User: A histidine on a loop between a helix and a strand marks this site on a putative pterin-4-alpha-carbinolamine dehydratase from Actinomycetes. How does the 68-residue minibinder meet it?

Target: MSEWTREGEELRRTITAPDFPTAIRIVDEIAVKAEEMNHHPDIDIRWRTLHLVLTTHDTGGLTDLDHRLAAIIDDIAAKHGA

Starting binder: WIRIRMDDGIMTFEFGENFSPEMVVRILRRLLRSIAERVGREAAPARLRFRGRTYTAVFADDELTISE

The two are predicted to dock like this:
Amino acid sequence: MSEWTREGEELRRTITAPDFPTAIRIVDEIAVKAEEMNHHPDIDIRWRTLHLVLTTHDTGGLTDLDHRLAAIIDDIAAKHGA
Amino acid sequence: WIRIRMDDGIMTFEFGENFSPEMVVRILRRLLRSIAERVGREAAPARLRFRGRTYTAVFADDELTISE
């Protein structure tokens, strides 16, 4: 089952962490990977719930980078029990 | 709420008004420290938006400096 929903030219996922400190840990790991790839999601944090958006602004659509980062985010979420 | 996005090539952190300034600094320091440690150099200056103001945030020498 895909955890990501395609909405127009964006991939969107919601991650609910066990608590706020864990949500911040997930964001922390995502930020590191985003910097390594030089490809960044939009992240909206509401207490322990994360709303993530992936797109490639240069193209106005989805690229391989979006799909690669989505997979990495899925692994990070799974690691932290989300 | 917290919002993180790349804006004009600058990582931008926006915090809802209900956060205390102390909590804003604590969270921002954590995130910028993690980035600096991973890339092996000080992180590029980030932008902080909080309670209607925009700040420049710099993490260097294990110190977070926030200036308007």
């Amino acid at each position: 089952m895909s955890e990501w929903t395609r909405e127009g030219e964006e991939l969107r996922r919601t991650i609910t962490a066990p608590d706020f400190p864990t949500a911040i840990r997930i964001v922390d790991e995502i930020a590191v990977k985003a910097e390594e790839m030089n490809h960044h999601p939009d992240i909206d944090i509401r207490w322990r719930t994360l709303h993530l958006v992936l797109t490639t602004h240069d193209t106005g659509g989805l690229t391989d980078l979006d799909h690669r980062l989505a997979a990495i985010i899925d692994d990070i979420a799974a690691k932290h029990g989300a | 709420w917290i919002r993180i996005r790349m804006d004009d090539g600058i990582m931008t952190f926006e915090f809802g008004e209900n956060f205390s300034p102390e909590m804003v600094v604590r969270i921002l320091r954590r995130l910028l420290r993690s980035i600096a440690e991973r890339v092996g150099r000080e992180a590029a200056p980030a932008r902080l938006r909080f309670r209607g103001r925009t700040y420049t945030a710099v993490f260097a020498d294990d110190e977070l400096t926030i200036s308007e």

Expert: That histidine, target H40, lies against binder M6. The binder's first strand pairs with target I43 and I45 through backbone hydrogen bonds, while its helix runs along the target from F20 to E36. Every structure and binding effect discussed here is computed, not measured.

User: What comes of swapping binder W1->F and R30->T?

Expert: The pair is predicted to be advantageous and becomes the running best. At the binder's tip, phenylalanine rests on target R46 as tryptophan does. In the helix, threonine gives up a salt bridge with target D28 but removes a positive charge near target R25. Less repulsion may help, though neither swap is tested alone.

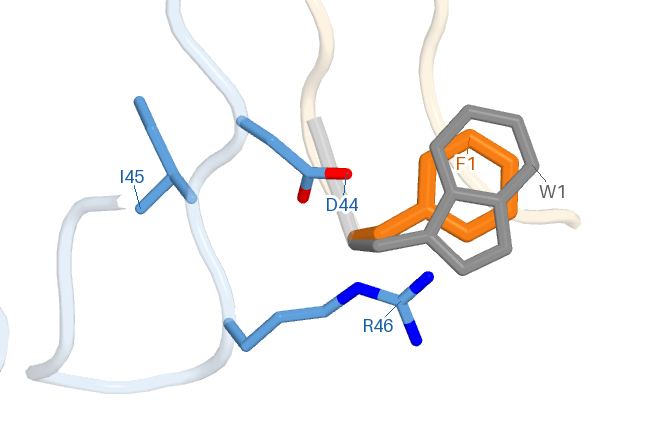
W1->F beside target D44, I45 and R46, with the old side chain gray, the new one orange and target residues blue. Each close-up shows one of several predicted models, with close polar atoms joined by dashes; some don't hold up in repeat predictions, and the text doesn't count them.

User: And F1->E?

Expert: It is predicted to be damaging, so F1 stays. Glutamate gains a salt bridge with target R46, but binder F19 loses contact with target F20. An exposed charge pair may be worth less here than a ring against arginine.

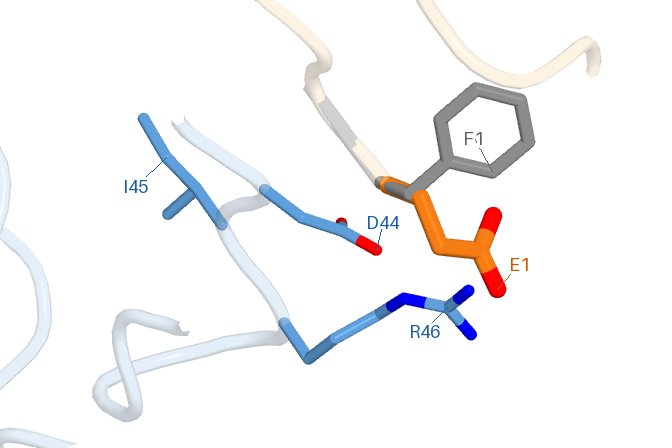
F1->E near target D44, I45 and R46.

User: What about M11->W, on the second strand?

Expert: This swap is predicted to be advantageous and is kept. Methionine touches only target E35, whereas tryptophan hydrogen-bonds to it and lies against target A31 and H40. Its broad ring and NH donor seem suited to this partly polar patch.

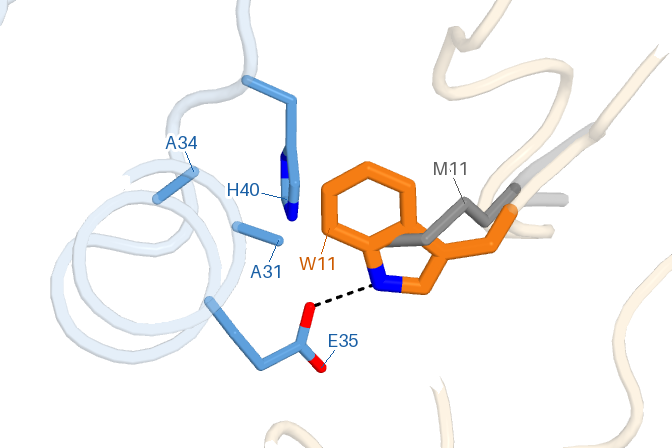
M11->W among target A31, A34, E35 and H40.

User: How do I4->L, I27->V and S34->A fare together?

Expert: They are predicted to be severely damaging. On the strand, leucine keeps the backbone bond to target I43 and adds side-chain contact. In the helix, valine falls short of target F20, and alanine cannot hydrogen-bond to target D28. Binder R5 and F19 also lose contacts, so no single swap takes the blame.

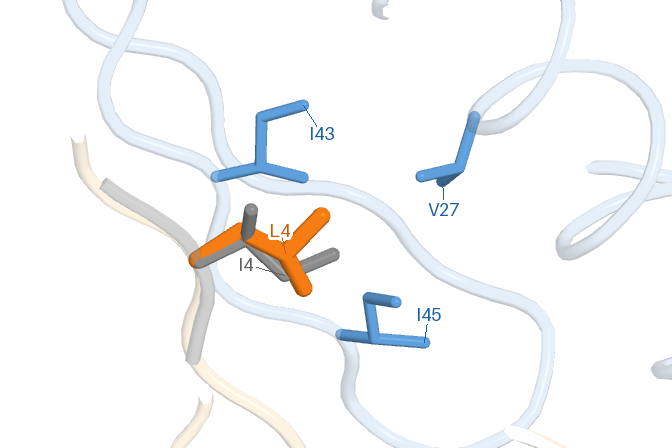
I4->L with target V27, I43 and I45.

User: Suppose the candidate carries R3->Y, I4->F and I35->M.

Expert: That is predicted to be highly damaging. The swaps remove the arginine paired with target D44, enlarge a strand-pairing residue and alter the helix where it meets target A31 and E35. No reliable bound arrangement emerges, so the new contacts are unknown.

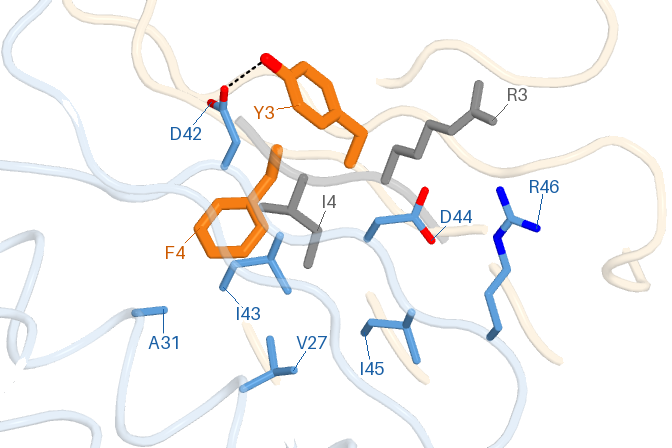
I4->F and R3->Y near target V27, A31, I43, D44 and R46.

User: What does I4->Y do alone?

Expert: Even alone, it is predicted to be severely damaging, and the binder cannot be placed with confidence. Isoleucine favors strand geometry, and its backbone bonds to target I43. A bulky ring plausibly crowds that pairing.

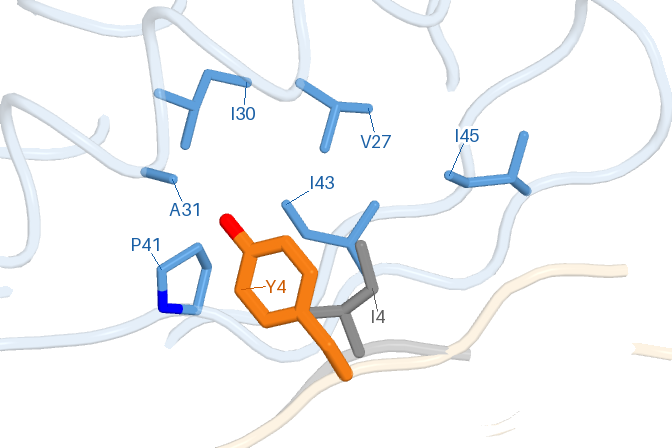
I4->Y amid target V27, I30, A31, P41, I43 and I45.

User: And F1->E with W11->Y?

Expert: The combination is predicted to be strongly damaging. Tyrosine hydrogen-bonds to target E35 and H40, and binder E1 and R5 gain salt bridges, but tryptophan's contact with target A31 disappears. The setback exceeds that of F1->E alone, suggesting that polar links do not replace the larger ring.

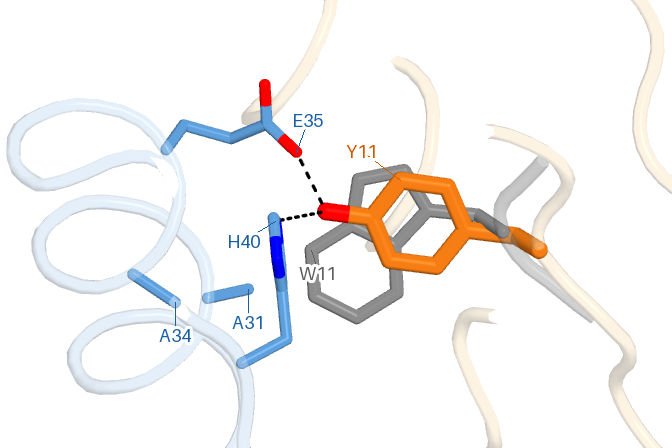
W11->Y beside target A31, A34, E35 and H40.

User: How about I27->Y in the helix?

Expert: Tyrosine there is predicted to be damaging. It finds no lasting partner, whereas isoleucine sits against target F20, and binder L31 slips off target V27. New contacts from binder W11 and R41 to target E35 apparently do not compensate.

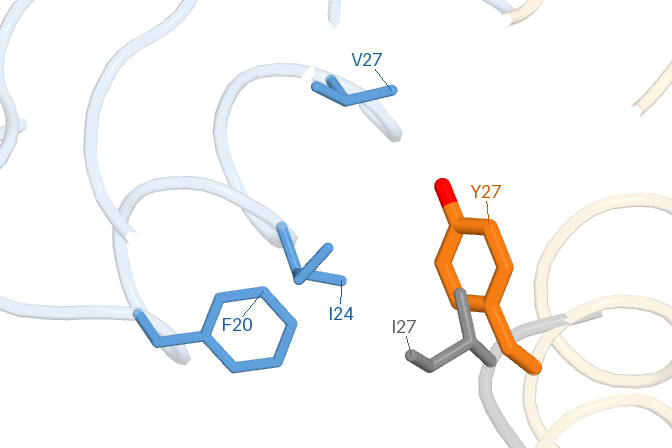
I27->Y near target F20, I24 and V27.

User: What happens with I4->Y, I35->W and R38->Q?

Expert: This candidate is predicted to be very damaging, with no dependable placement. It adds bulk opposite target A31 and removes the charge that pairs with target E36, but I4->Y could explain the result by itself.

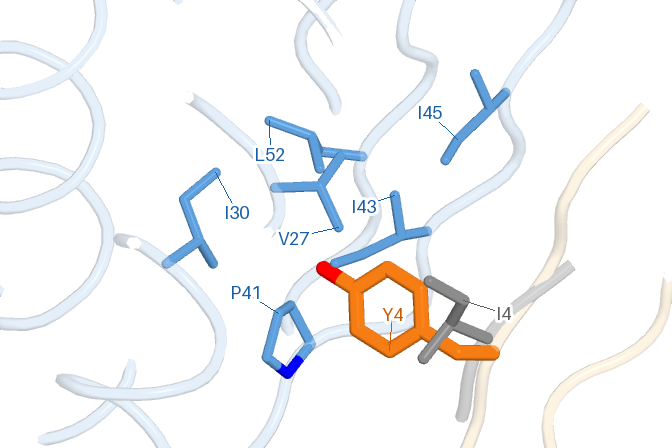
I4->Y, laid onto the earlier design's pose, with target V27, I30, P41, I43, I45 and L52.

User: And I4->W?

Expert: It is predicted to be severely damaging. The binder's position becomes uncertain, as with tyrosine, which supports the idea of limited room beside target I43.

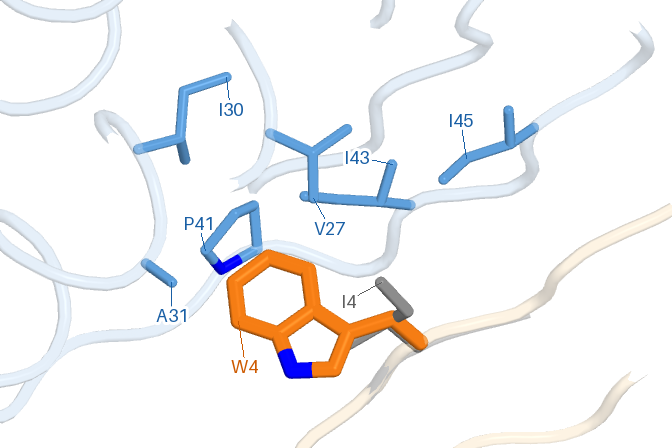
I4->W among target V27, I30, A31, P41, I43 and I45.

User: What if I4->W comes with M6->I?

Expert: Together they are predicted to be highly damaging, again without a trustworthy bound structure. Tryptophan alone does as much, so this says little about isoleucine facing target H40.

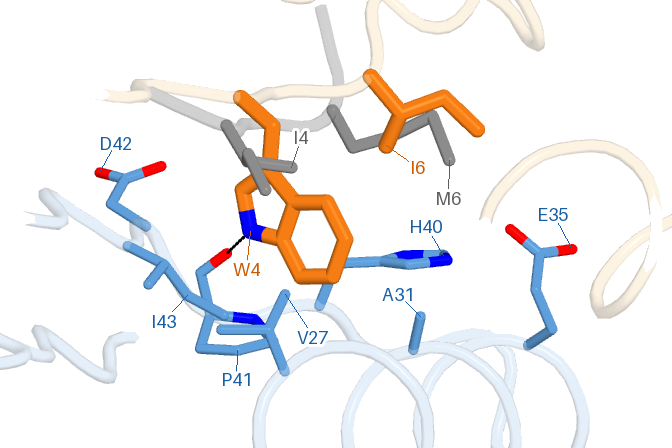
I4->W and M6->I near target V27, A31, H40 and I43.

User: What about M6->Y on that same strand?

Expert: Predicted to be advantageous, it joins the running best. Tyrosine keeps the contact with target H40, and neighboring binder R5 gains salt bridges with target D42 and D44 and a hydrogen bond to the target I43 backbone. A ring against the histidine may help seat the strand.

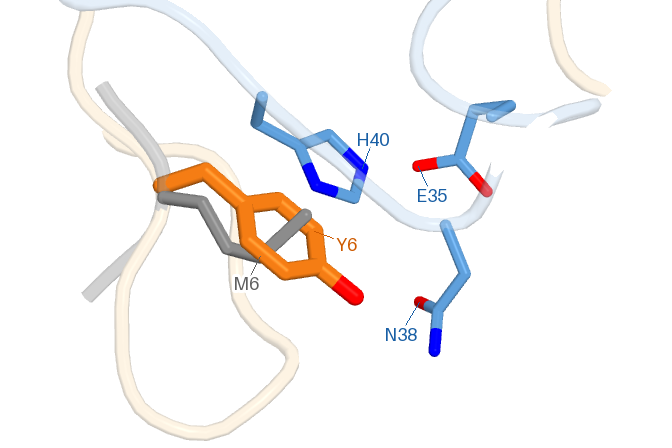
M6->Y beside target E35, N38 and H40.

User: How does the helix take L31->A and S34->A?

Expert: They are predicted to be tolerated, leaving things about level, and are not adopted. The alanines only graze the target, giving up leucine's packing on target V27 and D28 and serine's hydrogen bond to the latter. Those contacts appear dispensable.

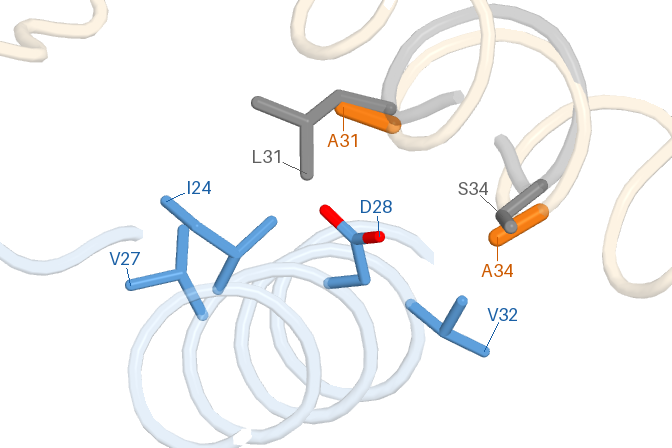
L31->A and S34->A opposite target I24, V27, D28 and V32.

User: And W11->R?

Expert: Arginine is predicted to be strongly damaging. It forms a salt bridge with target E35 and a hydrogen bond with target H40, but abandons target A31 and A34. Helix contacts with target I24 and E36 also go. Covering the nonpolar patch seems to matter more than matching charge.

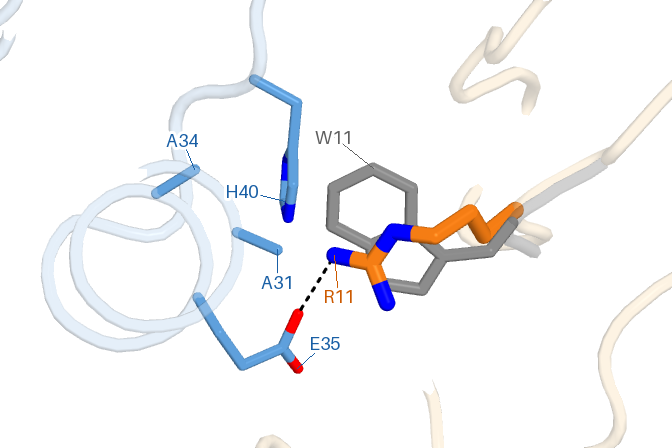
W11->R with target A31, A34, E35 and H40.

User: What does V39->L do in the helix?

Expert: It is predicted to be advantageous and is carried forward. Valine only brushes target E35, while the longer leucine reaches target V32, E35 and E36, and binder R41 gains a salt bridge with target E35. This apparently outweighs binder R38 parting from target E36 and binder I35 from target A31.

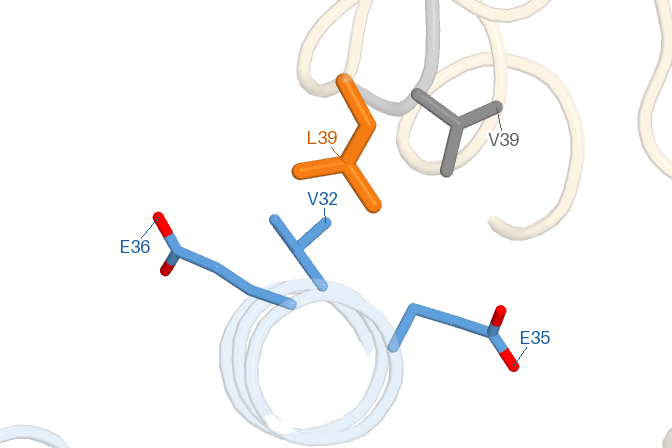
V39->L near target V32, E35 and E36.

User: How about N18->E, T30->Q and L31->A?

Expert: The trio is predicted to be advantageous and becomes the running best. Glutamine lies against target D28 and hydrogen-bonds to it, as binder S34 lets go. Alanine sheds packing on target V27, and binder loop position 18 has no stable target contact before or after. Glutamine's reach is a plausible cause, but it is not isolated.

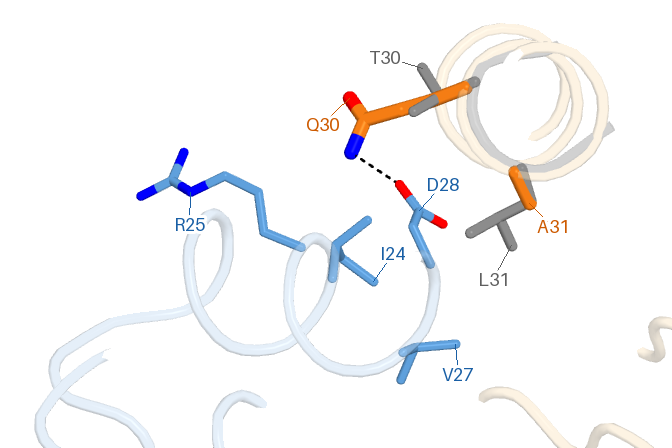
T30->Q and L31->A beside target I24, R25, V27 and D28.

User: What comes of I2->Y, W11->Y and R38->H?

Expert: This set is predicted to be severely damaging. It changes residues touching target I45, H40 and V32 all at once, and without a credible bound structure, contacts cannot show which matters most.

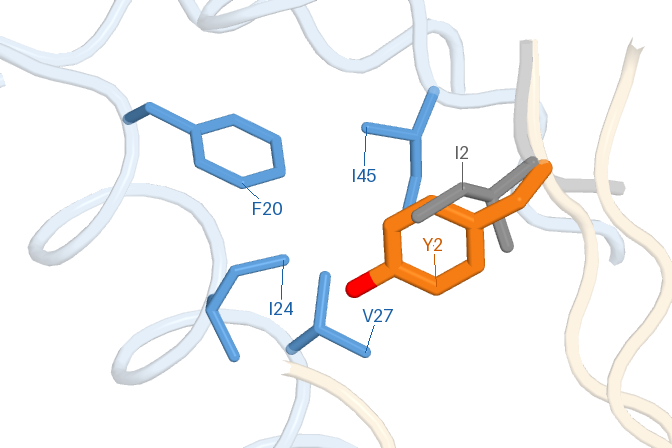
I2->Y near target F20, I24, V27 and I45.

User: And reverting with W11->M?

Expert: The reversal is predicted to be damaging. Methionine touches target E35 but loses the hydrogen bond and the coverage of target A31, A34 and H40, and binder R41 loses its salt bridge. Tryptophan stays.

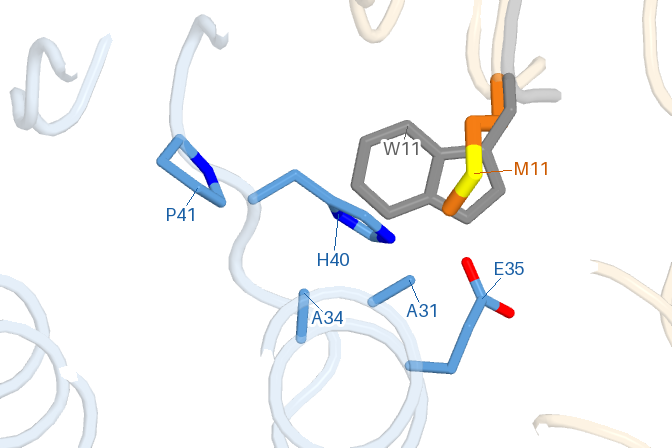
W11->M among target A31, A34, E35, H40 and P41.

User: What about F1->W, Y6->M and W11->M?

Expert: Restoring these starting residues is predicted to be heavily damaging. Beyond the lost W11 contacts, binder R5 releases target I43 and D44, and binder I27 leaves target F20. The drop exceeds that of W11->M alone, suggesting that binder F1, Y6 or both contribute.

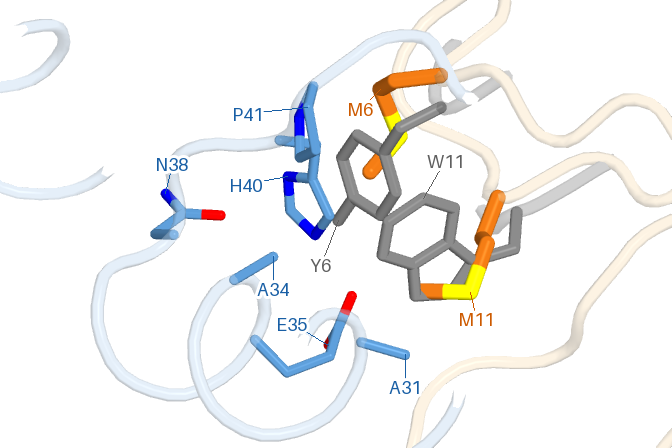
W11->M and Y6->M near target A31, A34, E35, N38 and H40.

User: Which design is best overall?

Expert: It is the candidate carrying W1->F, M6->Y, M11->W, N18->E, R30->Q, L31->A and V39->L. It is predicted to be far better than the start, with a confidently modelled interface.

Its sequence: FIRIRYDDGIWTFEFGEEFSPEMVVRILRQALRSIAERLGREAAPARLRFRGRTYTAVFADDELTISE

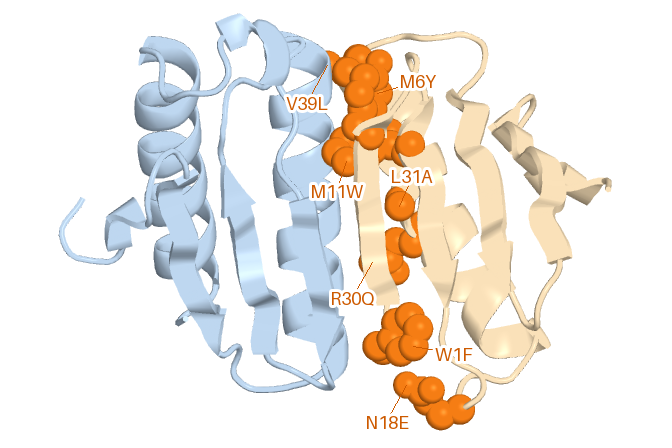
The whole final complex, with the target pale blue, the binder pale orange and side chains that differ from the start as orange spheres.

User: What does this target want from a binder?

Expert: The predictions favor a strand paired with target I43 and I45 through binder I2 and I4, with binder R5 meeting target D42 and D44. They favor rings at three binder positions: F1 against target R46, Y6 against target H40, and, best supported, W11 covering target A31, A34 and H40 while hydrogen-bonding to target E35. Along the binder helix, they favor aliphatic side chains, with I27 on target F20 and I24, I35 on target A31 and E35, and L39 on target V32, E35 and E36. Glutamine facing target D28 may help, and binder positions 31 and 34 can be small.

They disfavor aromatic bulk at binder position 4, tyrosine at 27, glutamate at 1, and trading away the tryptophan at 11, even for a new salt bridge.